# Editing a nanobody against a DUF4160 protein

The surface covered by the binder comprised a helix near the target's C-terminus, the tail beyond it, the N-terminal strand and neighbouring loops. The target was a DUF4160 domain-containing protein from Cytophagales, and the binder a 117-residue nanobody. All structures and binding outcomes were computed, not measured.

Target sequence: MPRVLTIQGYIFYFFAADCAERAHMHVKKGDASGKLWIKPDIAVFYLKGFKQKEKRQLLKLAEENIAQLTEYWDAYCNN

Starting nanobody: QVQLAESGGGLVQPGGSLRLSCSASGGTSRIGIMGWYRQAPGKQRELVASILVVGSGNTNYADSVKGRFTISRDNVEKRVYLEMNNLKPEDTAVYYCNAIGKGVDYWGQGTQVTVSS

Predicted starting complex, target first:
Amino acid sequence: MPRVLTIQGYIFYFFAADCAERAHMHVKKGDASGKLWIKPDIAVFYLKGFKQKEKRQLLKLAEENIAQLTEYWDAYCNN
Amino acid sequence: QVQLAESGGGLVQPGGSLRLSCSASGGTSRIGIMGWYRQAPGKQRELVASILVVGSGNTNYADSVKGRFTISRDNVEKRVYLEMNNLKPEDTAVYYCNAIGKGVDYWGQGTQVTVSS
Repeated sequence: MPRVLTIQGYIFYFFAADCAERAHMHVKKGDASGKLWIKPDIAVFYLKGFKQKEKRQLLKLAEENIAQLTEYWDAYCNN
Repeated sequence: QVQLAESGGGLVQPGGSLRLSCSASGGTSRIGIMGWYRQAPGKQRELVASILVVGSGNTNYADSVKGRFTISRDNVEKRVYLEMNNLKPEDTAVYYCNAIGKGVDYWGQGTQVTVSS
């Protein structure tokens, strides 16, 4: 089952198999989806189906909540 | 081996409240996340709430329970609680405690919650 964390309407998540990869979060809203690396810094791997406003918004939210996203990944994968 | 023991399920009327408890025992030092999932008949198991049991204690809730359910933790005893208020018939399900450490899931046997008049 995916591990889900909702921030202001965007769903950030990852799968158990993801722990072998560089730390990241998938993001979705409706049919739009993407993947962000979260360590060492936020970087876009891909974003598909988001409008330009949504891309700016989700990146801003990821940056504002990076401590929470990183902590959730670490608690699941590295603890 | 981590073992989880749930308690607090039962039958309540709509609008009522229940408090679920889950205690973890065994090799619990590596557990980083605990939480509650539920499964209604014919449906997939879904996340209800989770809490980090290390660090900040950040919580996450399913949209369907926000404002009605509260997850909390007891760091010393490695326990988590789910306070369920304003219960609705659609909250009827088996509720499972979940704990996660180093990418490994542990599950309790489940406790039945039934909301019916």

Each variant was compared with its parent, the best design so far. Edits refer to the nanobody, and numbering is sequential along each chain, following no antibody scheme.

## 1. I33→L / N58→G

Combining I33→L in CDR1 with N58→G in CDR2 reduced predicted binding. Neither the starting design nor this variant could be placed reliably on the target, so contacts offered no explanation.

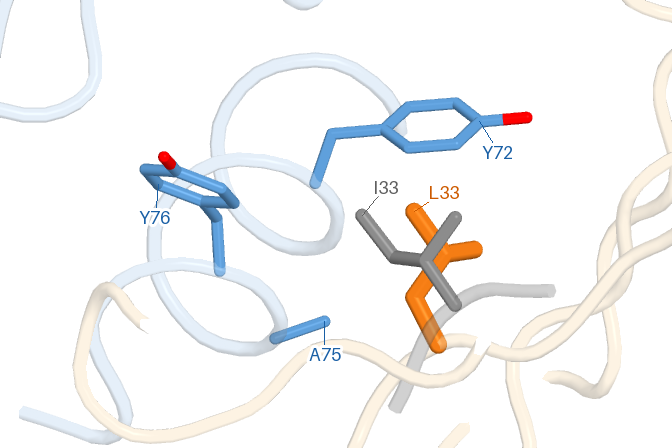
I33→L near target Y72, A75 and Y76, with the old side chain gray, the new one orange and target residues blue. Dashes in these pictures mark polar contacts in a single prediction; some don't hold up in repeat predictions, and the text doesn't count them.

## 2. S29→G / G32→S / K102→L

With S29→G / G32→S in CDR1 and K102→L in CDR3, the nanobody was predicted to bind worse. Its placement remained too uncertain to interpret.

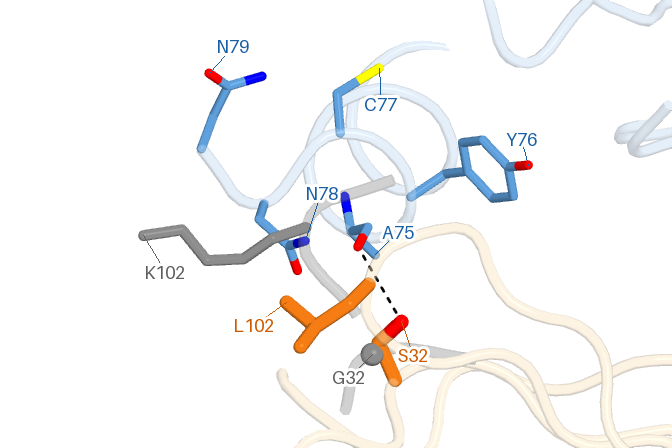
G32→S / K102→L with target A75, Y76, C77, N78 and N79.

## 3. N98→W / G103→I

The CDR3 edits N98→W / G103→I weakened predicted binding. The added hydrophobic bulk produced no dependable binding mode, and the starting design remained the parent.

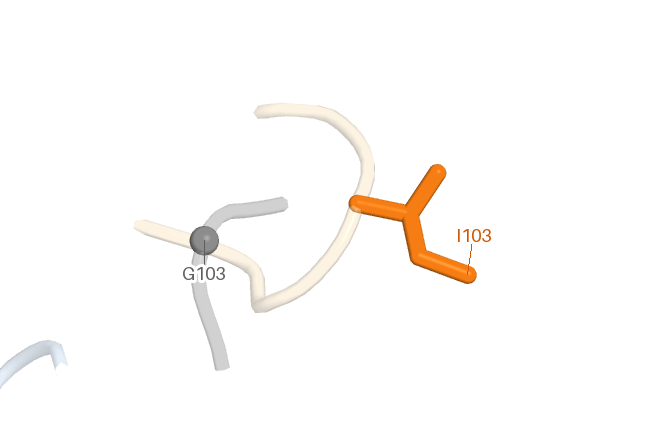
G103→I, with the parent laid onto the variant's pose and no target residue near enough to draw.

## 4. G55→Y

G55→Y in CDR2 improved predicted binding and was carried forward. The nanobody now adopted a defined pose, with Y55 lying against target E71, D74 and A75. Tyrosine offers a broad ring where glycine has no side chain, and probably anchored the loop on the helix.

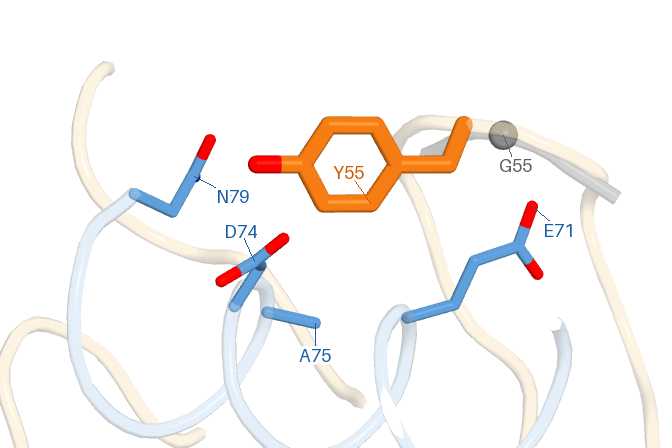
G55→Y with target E71, D74, A75 and N79.

## 5. N58→A / K102→G / G103→R

Predicted binding was stronger after N58→A / K102→G / G103→R, and this variant became the parent. In CDR3, G103 had made a backbone hydrogen bond with target Y76. R103 instead rested against target C19, Y76 and C77 and hydrogen-bonded to the C77 backbone, suiting arginine's long stem and polar tip. Binder position 102 made only glancing contact before and after.

In CDR2, A58 stayed against target Q68 and added a backbone hydrogen bond to target Y72. Binder S50, T59 and N60 also gained contacts while R30, I31 and V54 lost some, and no single edit could be credited.

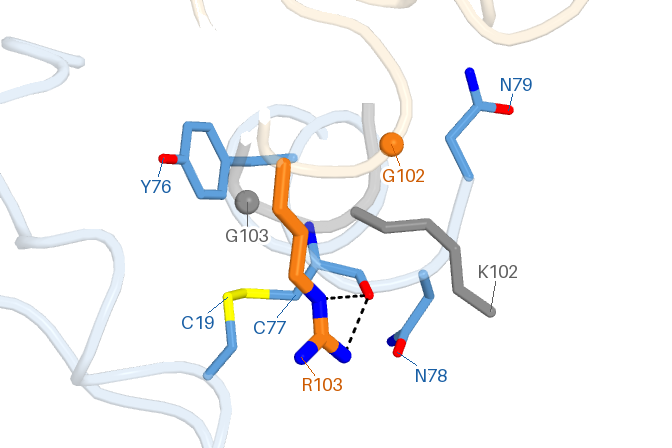
K102→G / G103→R with target C19, Y76, C77, N78 and N79.

## 6. I51→M / I100→L

The variant carrying I51→M / I100→L was predicted to bind better, and both edits were kept. CDR2 residue 51 only grazed target Y72 in either form. In CDR3, I100 had contacted target Y76, whereas L100 also reached target P2, perhaps because leucine branches farther from the backbone. Binder Y37 and D105 gained hydrogen bonds to the backbone of target M1. At target Y76, binder R103 exchanged packing for a backbone hydrogen bond, and binder I33 lost its packing.

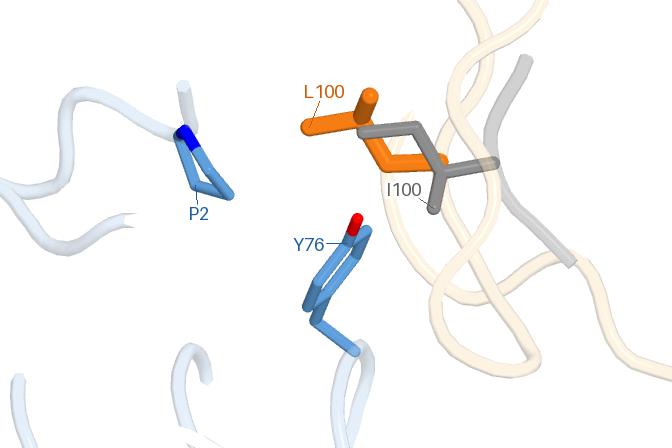
I100→L with target P2 and Y76.

## 7. V54→I / Y55→G / R103→A

V54→I / Y55→G / R103→A reduced predicted binding. Binder I54 settled against target A75, but G55 gave up the ring's contacts with the helix. Binder A103 preserved contact with target C19 and backbone bonding to Y76, yet lost target C77. These truncations plausibly outweighed any gain at position 54.

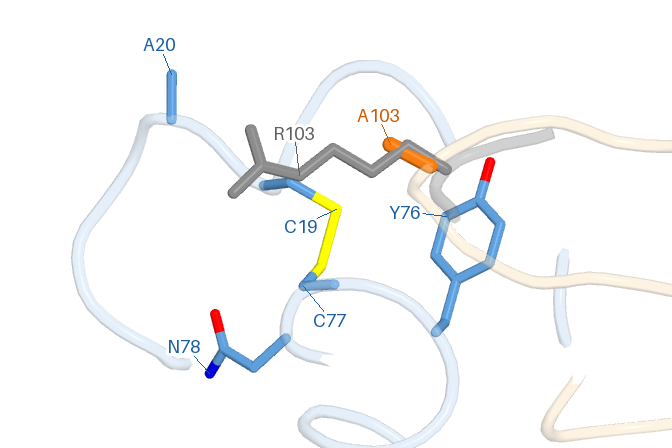
R103→A with target C19, A20, Y76, C77 and N78.

## 8. L52→W / G102→H / V104→F

Predicted binding was far weaker with L52→W / G102→H / V104→F, and no reliable pose remained. In the parent, L52 lay against target E71 and Y72, while G102 bonded to the backbone of target Y76 and binder V104 brushed that residue. All three replacements were larger, so crowding was a possible cause.

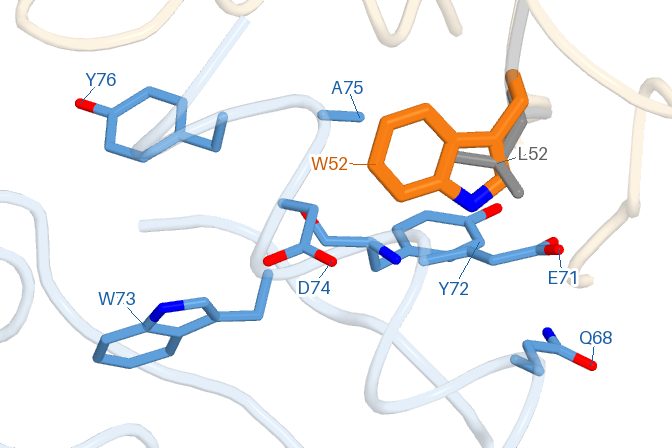
L52→W laid onto the parent's pose, with target Q68 and E71 through Y76.

## 9. S50→I / T59→S

The CDR2 pair S50→I / T59→S weakened predicted binding. Lacking a hydroxyl, binder I50 replaced hydrogen bonds to target Y72 with nonpolar contact, and binder S59 lost the backbone bond to target Q68. Binder N60, K66 and D105 also lost hydrogen bonds to the target's N-terminal backbone, which the new packing apparently did not repay.

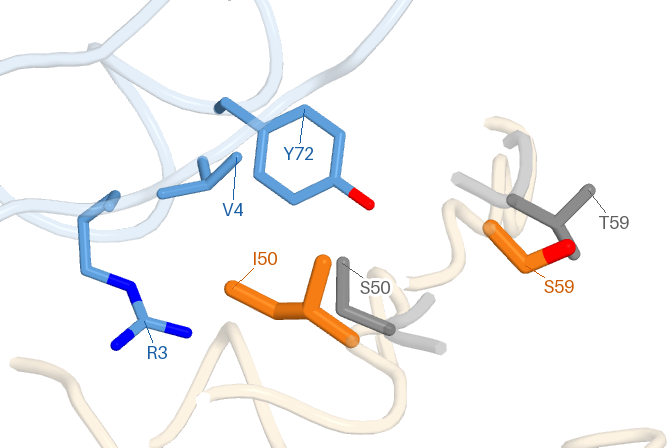
S50→I / T59→S with target R3, V4 and Y72.

## 10. Y55→G / R103→T / V104→W

After Y55→G / R103→T / V104→W, the nanobody was predicted to bind far worse. As in variant 7, position 55 lost its hold on the helix and position 103 released target C77. Binder W104 only skimmed target Y76 despite its size, and binder D105 lost hydrogen bonds to target M1 and Y76, possibly deepening the loss.

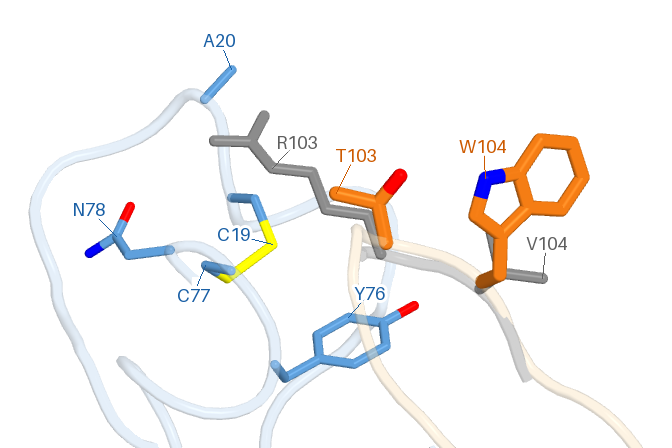
R103→T / V104→W with target C19, A20, Y76, C77 and N78.

## 11. R30→S / V54→I / V104→M

R30→S / V54→I / V104→M improved predicted binding, replacing variant 6 as the parent. Binder V54 had scarcely reached target A75 and N79, whereas the larger I54 fitted against both. Binder S30 retained a backbone hydrogen bond to target N79, and binder M104 stayed marginal at target Y76. The contacts pointed to I54, although no variant isolated it.

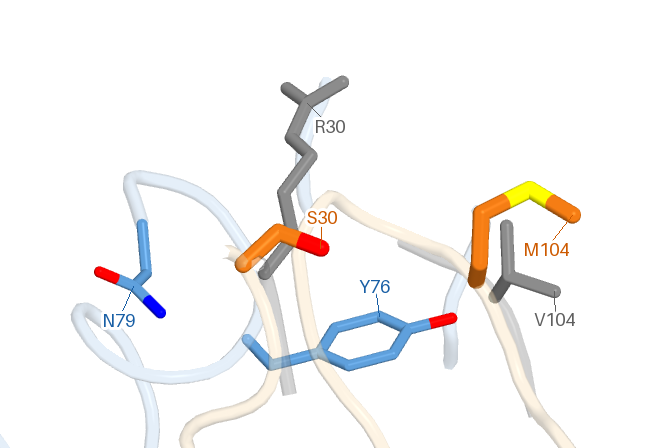
R30→S / V104→M with target Y76 and N79.

## 12. S50→K / L52→A / I54→M

The CDR2 edits S50→K / L52→A / I54→M greatly reduced predicted binding and left the pose unresolved. The parent's S50 and L52 both engaged target Y72, while its I54 covered target A75 and N79. Introducing a long, charged lysine while removing leucine's packing may have disrupted the fit around that tyrosine.

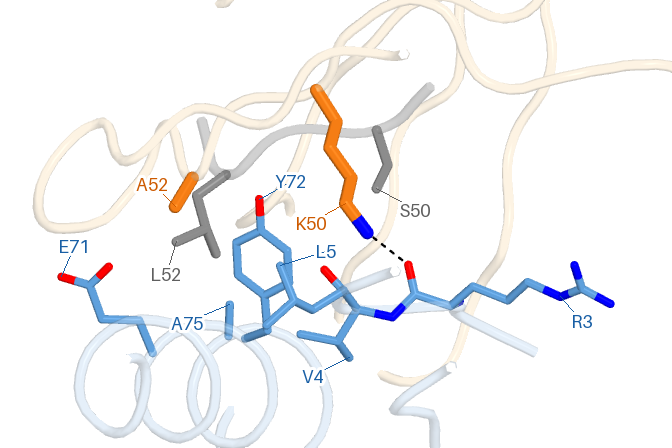
S50→K / L52→A with target R3, V4, L5, E71, Y72 and A75.

## 13. L100→E / G102→I

With L100→E / G102→I, predicted binding was much weaker and the nanobody could no longer be placed with confidence. Glutamate put a charge where leucine had met the rings of target P2 and Y76. Isoleucine may also have hindered the backbone shape that let binder G102 bond to target Y76.

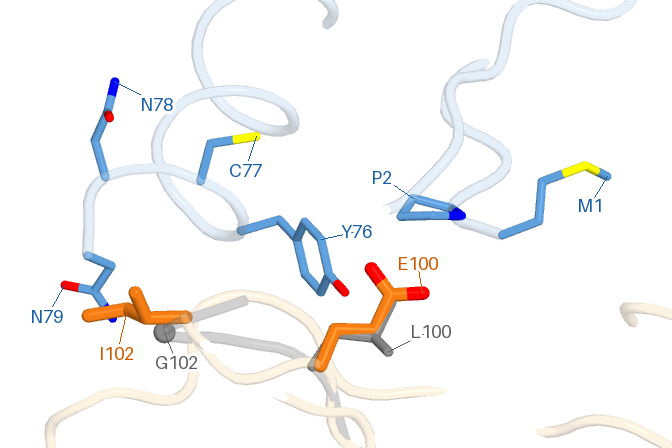
L100→E / G102→I laid onto the parent's pose, with target M1, P2 and Y76 through N79.

## 14. I33→D / L52→I / R103→L

The variant with I33→D / L52→I / R103→L was predicted to bind far worse and had no dependable pose. Aspartate replaced a hydrophobic contact with target Y72 and A75, isoleucine altered the branching beside target E71 and Y72, and leucine could not reproduce arginine's hydrogen bond to target C77. Any of these could have contributed.

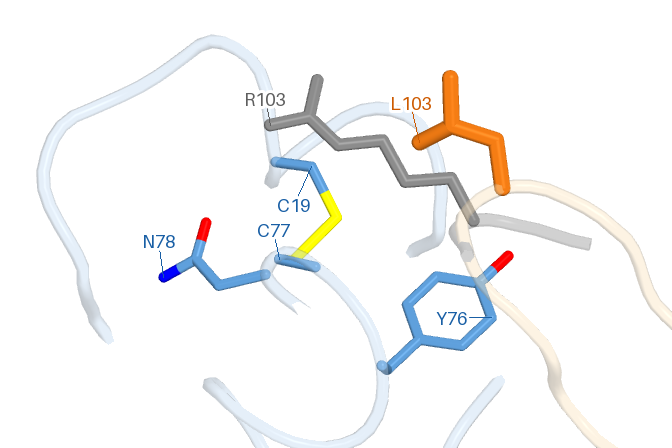
R103→L laid onto the parent's pose, with target C19, Y76, C77 and N78.

## 15. S50→I / T59→S / D105→Q

S50→I / T59→S / D105→Q strengthened predicted binding, and all three edits were retained. Binder I50 traded hydrogen bonds to target Y72 for packing against both P2 and Y72. Binder I33 regained target Y76, and binder L52 added a backbone bond to target Y72. Meanwhile, binder S59 and Q105 lost hydrogen bonds to target Q68 and Y76, respectively, and binder S56 and K66 lost bonds too.

The first two edits had reduced predicted binding in variant 9. The reversal could have reflected D105→Q, the edits inherited from variant 11, or both. Q105 itself made no persistent contact that would explain it.

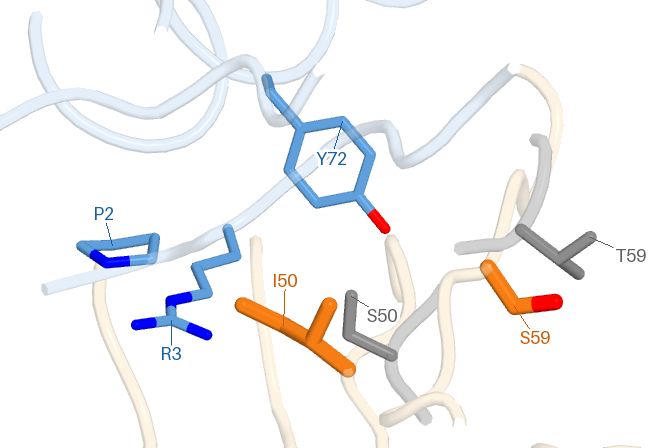
S50→I / T59→S with target P2, R3 and Y72.

## 16. R103→L

R103→L alone sharply reduced predicted binding and left no trustworthy pose. Arginine had lain against target C19 and C77 and hydrogen-bonded to Y76 and C77. Losing its polar tip probably mattered, but variants with alanine or threonine here had kept a pose, suggesting that leucine's shape was also unsuitable.

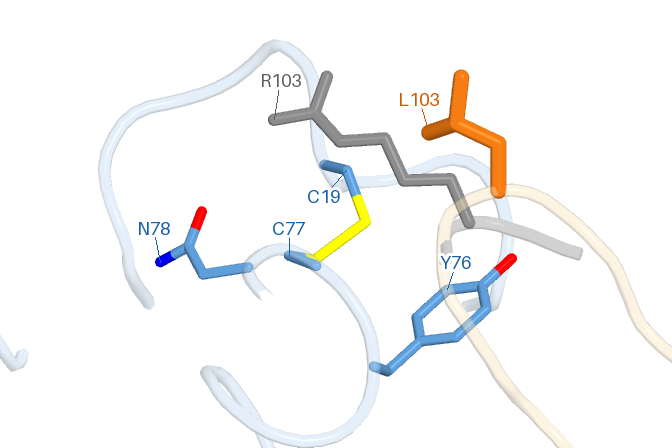
R103→L superimposed on the parent's pose, beside target C19, Y76, C77 and N78.

## The final design and the target's preferences

Variant 15 was the best overall, with a confidently modelled interface and far stronger predicted binding than the starting design.

Final nanobody: QVQLAESGGGLVQPGGSLRLSCSASGGTSSIGIMGWYRQAPGKQRELVAIMLVIYSGASNYADSVKGRFTISRDNVEKRVYLEMNNLKPEDTAVYYCNALGGRMQYWGQGTQVTVSS

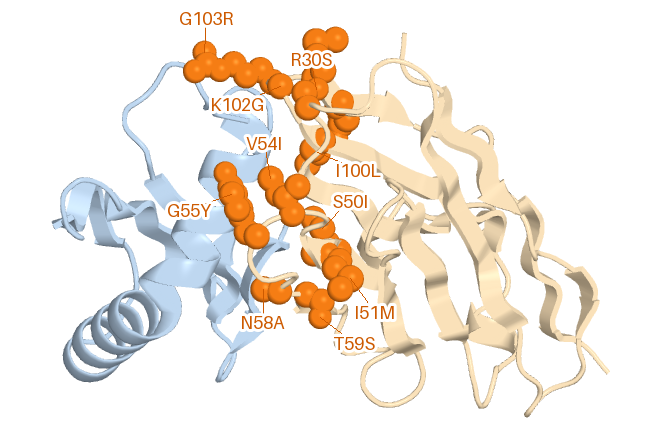
The final complex, with the target pale blue, the binder pale orange and side chains differing from the start as orange spheres.

The predictions favored hydrophobic coverage of the target helix, especially Y72, A75 and Y76, and of nearby target P2. Binder I33, I50, L52, I54 and L100 supplied it, although the value of I50 appeared to depend on its context. Single edits gave the clearest support for tyrosine at binder position 55, against target E71, D74 and A75, and arginine at binder position 103, against target C19 and C77.

Small binder residues S30, A58 and G102 bonded through their backbones to target N79, Y72 and Y76, respectively. Binder S56 hydrogen-bonded to target E71, while framework L47 and N60 engaged the target's N-terminal strand.

The predictions disfavored leucine at binder position 103. On the weaker evidence of combined edits, they also argued against shortening binder Y55 or R103, placing charge at positions 33, 50 or 100, replacing L52, and adding bulk at position 102.